# Side-chain replacements in a nanobody against a Virgibacillus recombinase family protein

The target is a recombinase family protein from an unclassified Virgibacillus, possibly a single domain of it. The site is a mostly helical surface with an adjoining loop. All structures and effects described here are computed, and none has been confirmed by experiment.

Target sequence: MKCVAYVRTASKNNEVALTKQMEMIKEFISEKNWKLDSVYTDVESGVKVNENLHKMIEDAQKGKIDVIVAADTTRILRTKEMANVLGKLYELNKVHLITVDNRINTFLNDDITVLNVYAYLNECEAKVMSQRIKDGKRFKKQKS

Starting binder, a 112-residue nanobody: EVQLVESGGGLVQAGGSLRLSCVASGIDIGSNSMAWYRQPPGNERDWVATIIGIIEAYADSVKGRFTVSRDNAKNTLYLQMNSLEPEDTATYYCWDQTNGIWGQGTLVTVSS

Modelled complex:
């Protein structure tokens, strides 16, 4: 079974956040007696946003991935687009998704509409945070 | 240089159809993650459809009505839009997710 990790940080110099995600994922995978085949890493402030998420999806559709492990839903289910794409990967190729926080586990619950629920919640939280930043920085911050 | 040029927008009656085209240069469209977004008047840009390899994914509001496709020989991404409704009125954008490049957009207006 080909198991991969997806890790992500919003800040380019946050190696602590990436290390914590990897430690959580490696411990989780070890408890299941799985082997970690590869790791896909994204930093939001890079030139190509979500470059490695999209590469992971391409590898998955080619049959190179059986299960994707992320620390929590905010790392991988950030948009309704990603929920729908990952749902299609499960439907067509049986590519499973697990979060270490146990909110998503497609081995235990095959109703992938839950992916859309978490994507919606995560989009709403991002909008609230973006508005608070704008309210605090009246003259400079550009919305991205 | 990577460029994306959309075309095929226009005015159409509710219930009608349009096909949008996005011609790419400087990239091989068949190797990239490509998407369509739309921006309704006075609103934020919203996701419509994505194509990655053979995977096609659609927003719930357009499922069953819109189809994304590509012709690799013409290096062109398409959006076939059927059963159009006034709420589909927007500027439609082609998005190369791999390179982070947007097209200039093409306006679609659906009248009652």
């Amino acid at each position: 079974m080909k198991c991969v990790a997806y890790v992500r940080t919003a800040s380019k110099n946050n190696e602590v956040a990436l290390t914590k995600q990897m430690e959580m994922i490696k411990e989780f995978i070890s408890e299941k007696n799985w082997k970690l085949d590869s790791v896909y890493t994204d930093v939001e402030s890079g030139v190509k946003v979500n470059e490695n998420l999209h590469k992971m999806i391409e590898d998955a559709q080619k049959g190179k991935i059986d299960v994707i492990v992320a620390a929590d839903t905010t790392r991988i289910l950030r948009t309704k687009e990603m929920a729908n794409v990952l749902g299609k990967l499960y439907e067509l190729n049986k590519v499973h998704l697990i979060t270490v926080d146990n909110r998503i586990n497609t081995f235990l619950n095959d109703d992938i509409t839950v992916l859309n629920v978490y994507a919606y919640l995560n989009e709403c939280e991002a909008k609230v945070m973006s508005q608070r930043i704008k309210d605090g920085k009246r003259f400079k911050k550009q919305k991205s | 240089e990577v460029q994306l040029v959309e075309s095929g927008g226009g005015l159409v009656q509710a219930g009608g159809s349009l096909r949008l085209s996005c011609v790419a240069s400087g990239i091989d469209i068949g190797s990239n993650s490509m998407a369509w977004y739309r921006q309704p008047p006075g609103n934020e840009r919203d996701w419509v459809a994505t194509i990655i390899g053979i995977i096609e994914a659609y927003a719930d509001s357009v499922k069953g009505r819109f189809t994304v496709s590509r012709d690799n020989a013409k290096n062109t991404l398409y959006l076939q839009m059927n059963s159009l409704e006034p709420e589909d009125t927007a500027t439609y954008y082609c998005w190369d997710q791999t390179n982070g490049i947007w097209g200039q957009g093409t306006l679609v207006t659906v009248s009652s």

Numbering is sequential along each chain and follows no antibody scheme. In the starting model, the binder's CDR2 lies against target I57, Q61, N84, V85, K88 and L89, while its framework meets target K80, E81 and N84. Each candidate is built on the current lead, initially the starting binder, and compared with it.

(1) G53A+A57G alters CDR2, where G53 grazes target Q61 and A57 packs against target N84 and V85. The predicted effect on binding is strongly unfavorable. No reliable pose emerges; losing the A57 methyl group may contribute, but the replacements are not separated.

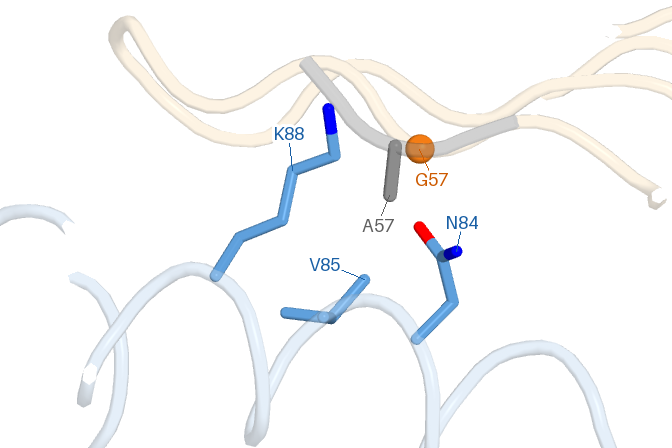
A57G beside target N84, V85 and K88, with the old side chain gray, the new one orange and target residues blue. The close-ups each come from a single predicted structure, whose polar contacts are dashed; some don't hold up in repeat predictions, and the text doesn't count them.

(2) I52K+Y58H replaces I52, which packs against target I57 and V85 and hydrogen-bonds to Q61 through backbone, and Y58, which brushes target N84. Think of the pair as a major downgrade to predicted binding. The binder cannot be placed confidently, perhaps because lysine brings charge to a hydrophobic contact.

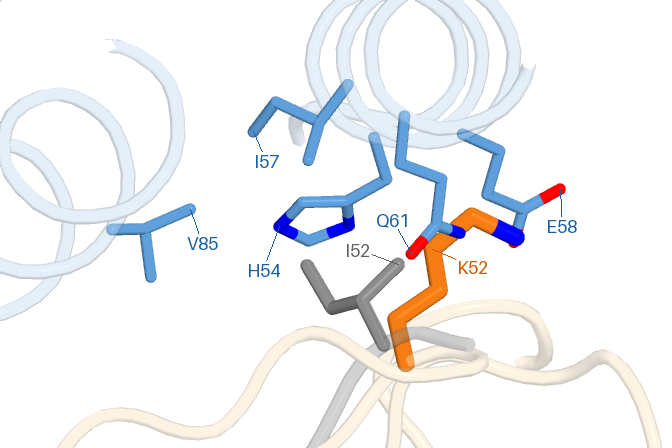
I52K, overlaid on the lead's pose, with target H54, I57, E58, Q61 and V85.

(3) S33T+G53F changes CDR1 residue S33, which rests on target H54, and G53 near target Q61. When the pair is modeled, the complex is greatly destabilized. Its geometry is uncertain, though added bulk at either position could crowd the interface.

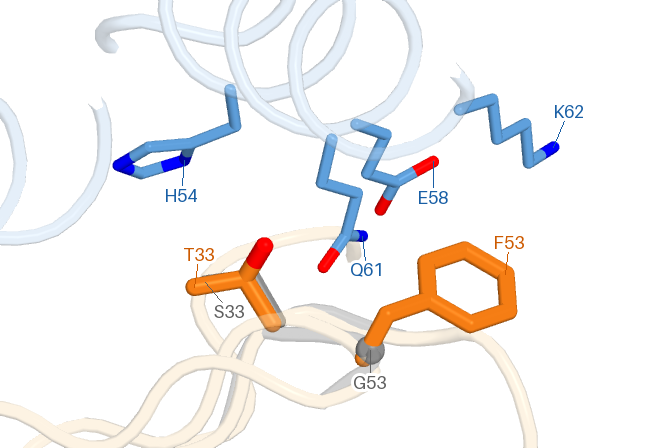
S33T+G53F, overlaid on the lead's pose, with target H54, E58, Q61 and K62.

(4) I55F+A57G replaces CDR2 residues packed against target Q61, K88 and L89 (I55) and N84 and V85 (A57). Once both are introduced, predicted binding becomes much weaker. No dependable pose results, and enlarging one side chain while removing another may spoil the fit.

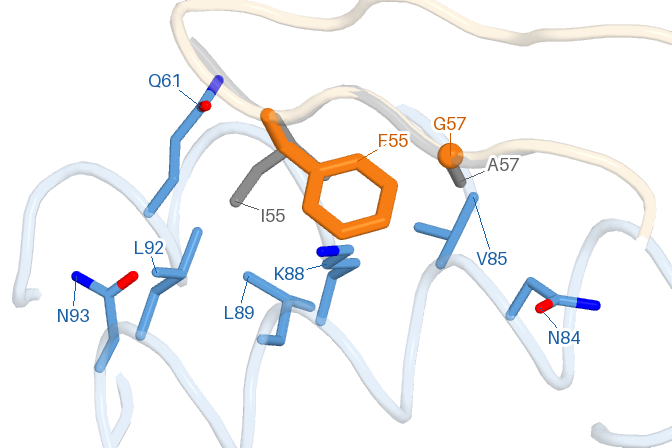
I55F+A57G, overlaid on the lead's pose, with target Q61, N84, V85, K88, L89, L92 and N93.

(5) E56R+Y58R changes CDR2 residues that only skim target K88 and N84, respectively. The computed call on binding is strongly unfavorable. The pose is unresolved; added positive charge near target K88 is a possible cause.

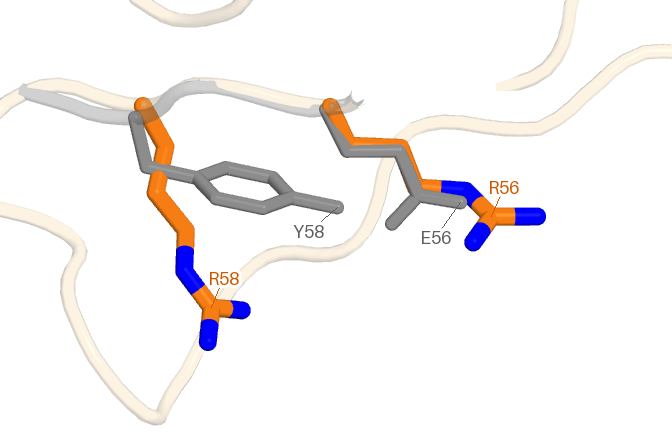
E56R+Y58R, overlaid on the lead's pose, with no target residue close enough to draw.

(6) G53N+I55V replaces G53, near target Q61, and I55, which packs against target Q61, K88 and L89. The pair amounts to a large downgrade in predicted binding. No trustworthy pose is found. Valine may reach less far, or position 53 may need glycine's flexibility.

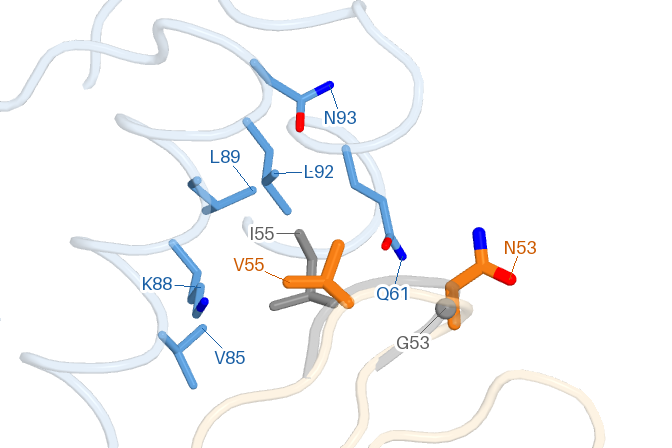
G53N+I55V, overlaid on the lead's pose, with target Q61, V85, K88, L89, L92 and N93.

(7) A57L+Q97Y replaces A57, against target N84 and V85, and CDR3 residue Q97, which hydrogen-bonds to target E81. In the model, the complex is severely destabilized. Placement is unreliable, and either larger side chain might be difficult to accommodate.

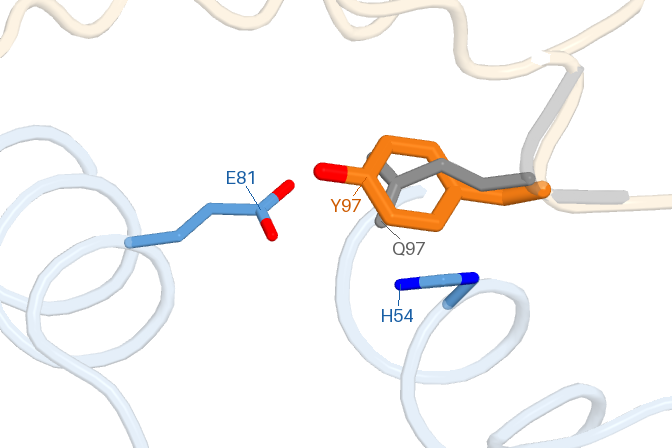
Q97Y, overlaid on the lead's pose, with target H54 and E81.

(8) S31Y changes a CDR1 residue in marginal contact with target E58. With it, the nanobody is predicted to be a weaker binder. The pose becomes uncertain, which so slight an original contact does not explain.

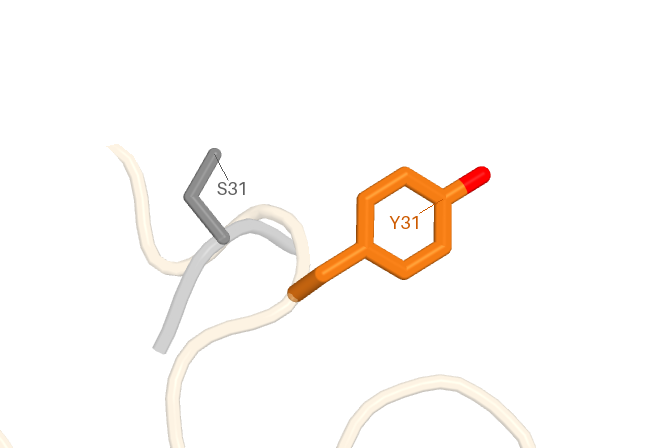
S31Y, overlaid on the lead's pose, with no target residue close enough to draw.

(9) G53Q+Y58S replaces light contacts with target Q61 and N84, respectively. The predicted effect is strongly unfavorable, and no convincing pose forms. Alanine, phenylalanine, asparagine and glutamine at binder position 53 all accompany large losses, suggesting a need for glycine, although each comes with a second replacement.

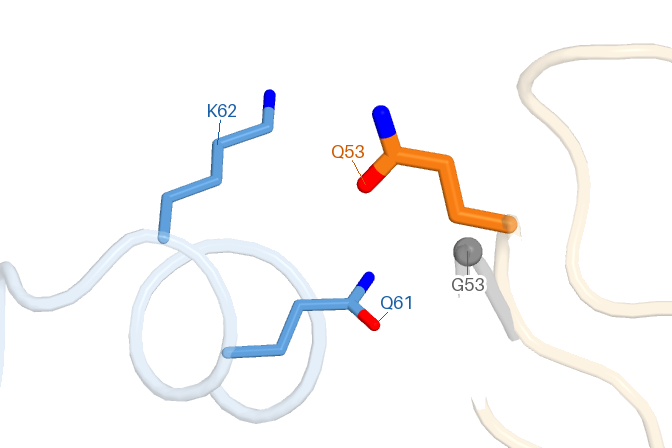
G53Q, overlaid on the lead's pose, with target Q61 and K62.

(10) A57S adds a hydroxyl to the binder side chain facing target N84 and V85. Think of it as a downgrade to predicted binding. The pose is no longer well defined. Together with the glycine and leucine candidates, this suggests a snug site for a small nonpolar group.

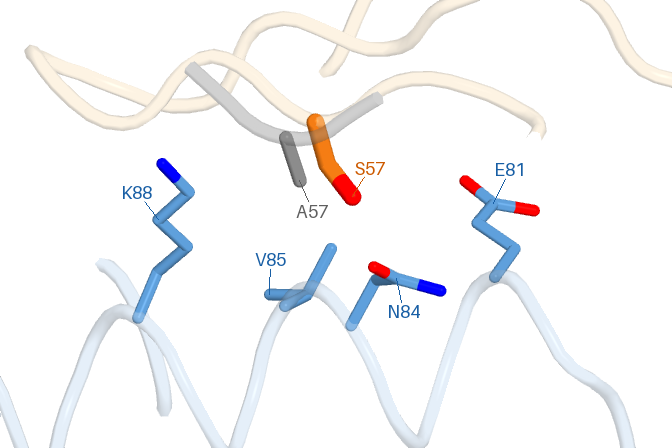
A57S with target E81, N84, V85 and K88.

(11) Q97N+G100A alters CDR3, where Q97 hydrogen-bonds to target E81 and G100 has no persistent contact. When the pair is modeled, the complex is stabilized, and this candidate becomes the current lead. N97 packs against and hydrogen-bonds to target H54, A100 packs against target K48, and binder S33 gains a hydrogen bond to target H54. These contacts probably outweigh the lost bond to E81, but neither replacement can be credited alone.

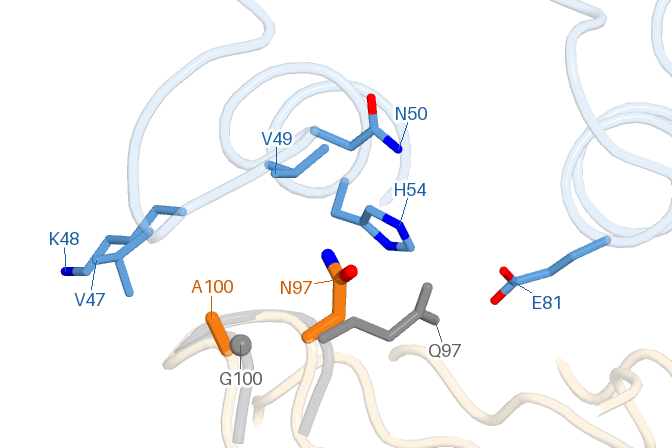
Q97N+G100A with target V47, K48, V49, N50, H54 and E81.

(12) T50A changes a CDR2 residue that hydrogen-bonds to target E81 and packs against E81 and V85. Once it is introduced, predicted binding is far weaker. No reliable pose remains, plausibly because alanine lacks both the hydroxyl and the bulk that serve this mixed surface.

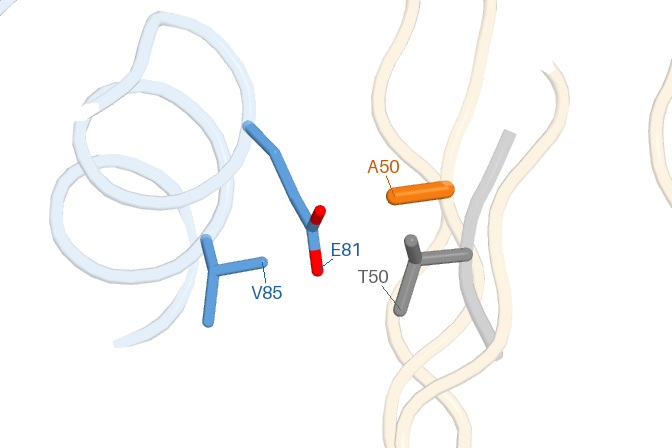
T50A with target E81 and V85.

(13) A35Y enlarges a CDR1 residue that just reaches target E81. The computed call on binding is neutral, and the current lead stays. Y35 hydrogen-bonds to target H54 and packs against E81, while binder N97 gains a bond to the target V49 backbone. Binder S33 loses its bond to H54 and T50 its contacts with E81, so gains and losses appear to cancel.

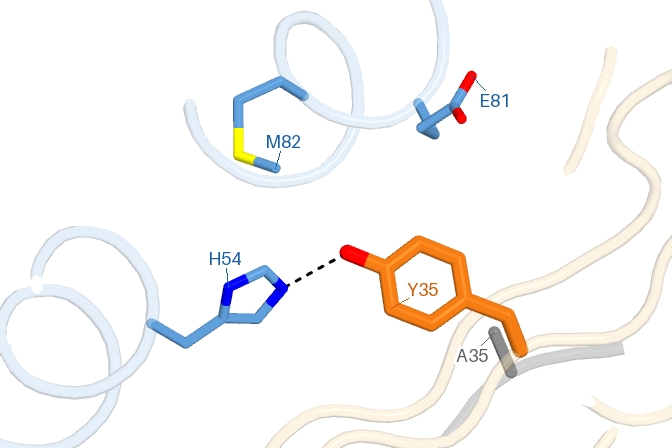
A35Y with target H54, E81 and M82.

(14) N32H replaces a CDR1 residue that grazes target E58. It is an upgrade to predicted binding and is carried forward. H32 has no lasting target contact, but binder I52 now packs against target H54. The benefit may be indirect, through loop positioning.

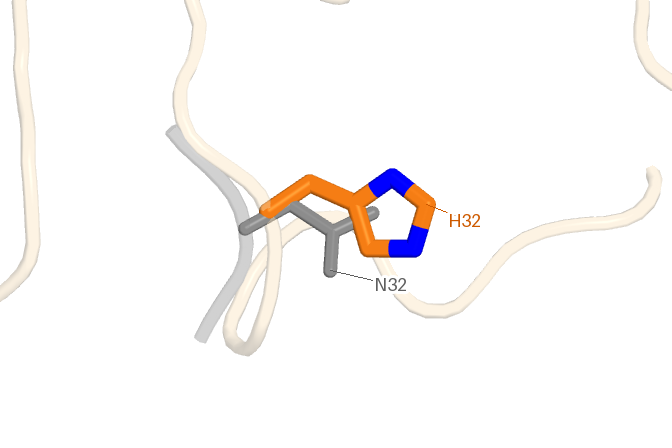
N32H, with no target residue close enough to draw.

(15) I55L+T98N replaces I55, packed against target Q61, K88 and L89, and CDR3 residue T98, which brushes target K48. The modeled complex is stabilized, making this the current lead. L55 keeps that packing and adds target V85 and a backbone hydrogen bond to Q61, while N98 still only brushes K48. Leucine's shape may fit better, though its effect is not isolated.

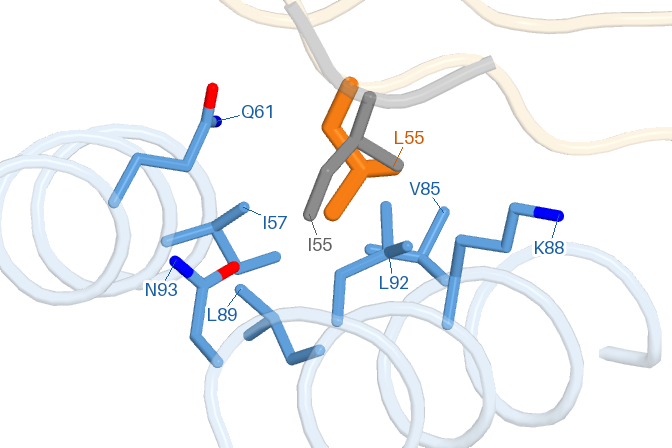
I55L with target I57, Q61, V85, K88, L89, L92 and N93.

(16) I52M+Y58F replaces I52, now packed against target H54, I57, E58 and V85, and Y58, at the edge of target N84. With both introduced, the nanobody is a weaker predicted binder. M52 keeps the backbone bond to target Q61 but loses E58 packing, and F58 remains peripheral. Branched isoleucine may fill this space better.

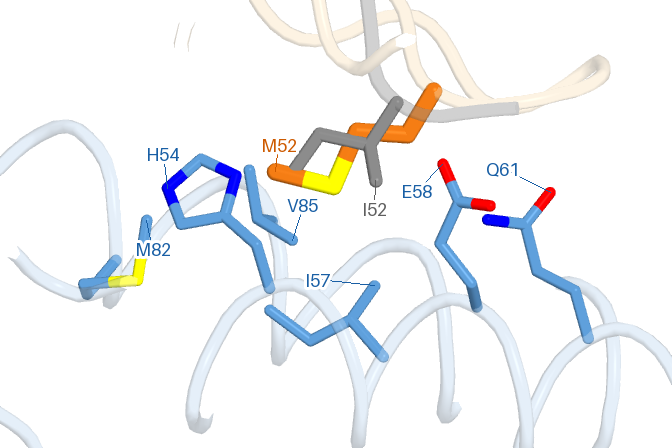
I52M with target H54, I57, E58, Q61, M82 and V85.

(17) S33D+Y58G replaces S33, which packs against and hydrogen-bonds to target H54, and Y58, near target N84. The predicted effect is strongly unfavorable. D33 keeps the H54 contacts but lies close to negatively charged target E58, G58 stays peripheral, and binder I52 loses target V85. Charge repulsion and a loosened CDR2 could both contribute.

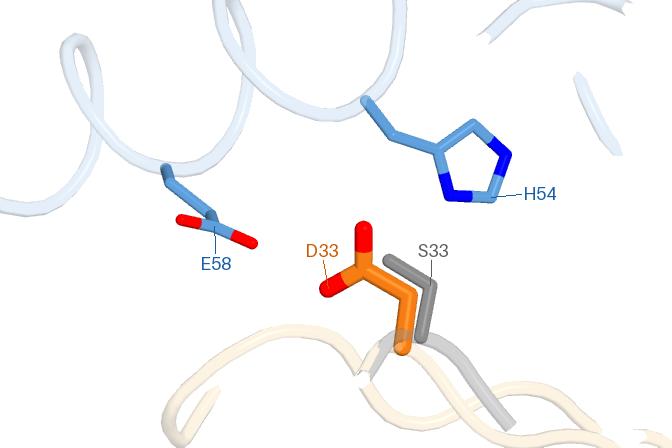
S33D with target H54 and E58.

(18) I54N+A100Q replaces CDR2 residue I54, which hydrogen-bonds to target Q61 through backbone, and A100, now against target V47. The pair is neutral for predicted binding and is not kept. N54 preserves the bond, which probably depends little on its side chain, and Q100 touches target V49 as well as V47 without evident net benefit.

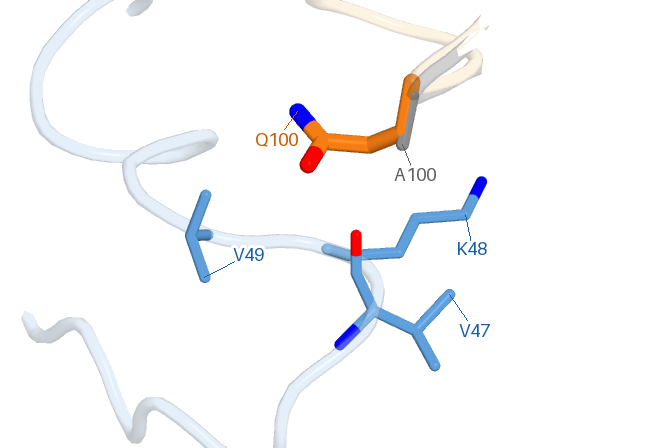
A100Q with target V47, K48 and V49.

The best design is candidate 15, carrying N32H+I55L+Q97N+T98N+G100A. Its interface is modeled with confidence, and its predicted binding is far better than that of the starting binder.

Final sequence: EVQLVESGGGLVQAGGSLRLSCVASGIDIGSHSMAWYRQPPGNERDWVATIIGILEAYADSVKGRFTVSRDNAKNTLYLQMNSLEPEDTATYYCWDNNNAIWGQGTLVTVSS

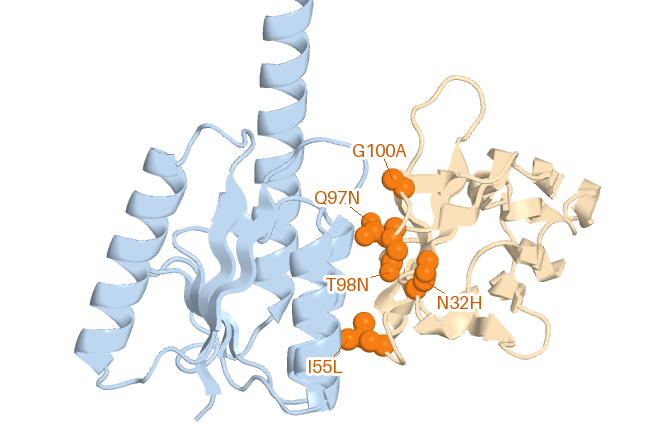
The final complex, with the target pale blue, the binder pale orange and side chains that differ from the start shown as orange spheres.

For this target, the predictions favor a closely fitted, nonpolar CDR2. Binder I52 covers target H54, I57, E58 and V85, L55 covers Q61, V85, K88 and L89, and the small A57 sits against N84 and V85. Binder positions 52, 54 and 55 also form backbone hydrogen bonds with target Q61.

Around this core, the models favor short, uncharged polar side chains: binder T50 at target E81, and binder S33 and N97 at target H54, with N97 also bonding to the V49 backbone. Binder A100 touches target V47. The framework contributes a salt bridge from D46 to target K80, packing of W47 against target K80, E81 and N84, and a hydrogen bond from K63 to target N84, none of them tested by replacement.

Single replacements argue against alanine at binder position 50, serine at 57 and tyrosine at 31, and in favor of histidine at 32. Paired replacements argue, less directly, against charge at 52, an acid at 33, resizing A57, and replacing G53 or Y58. Additional contacts bring no predicted gain when they displace existing ones.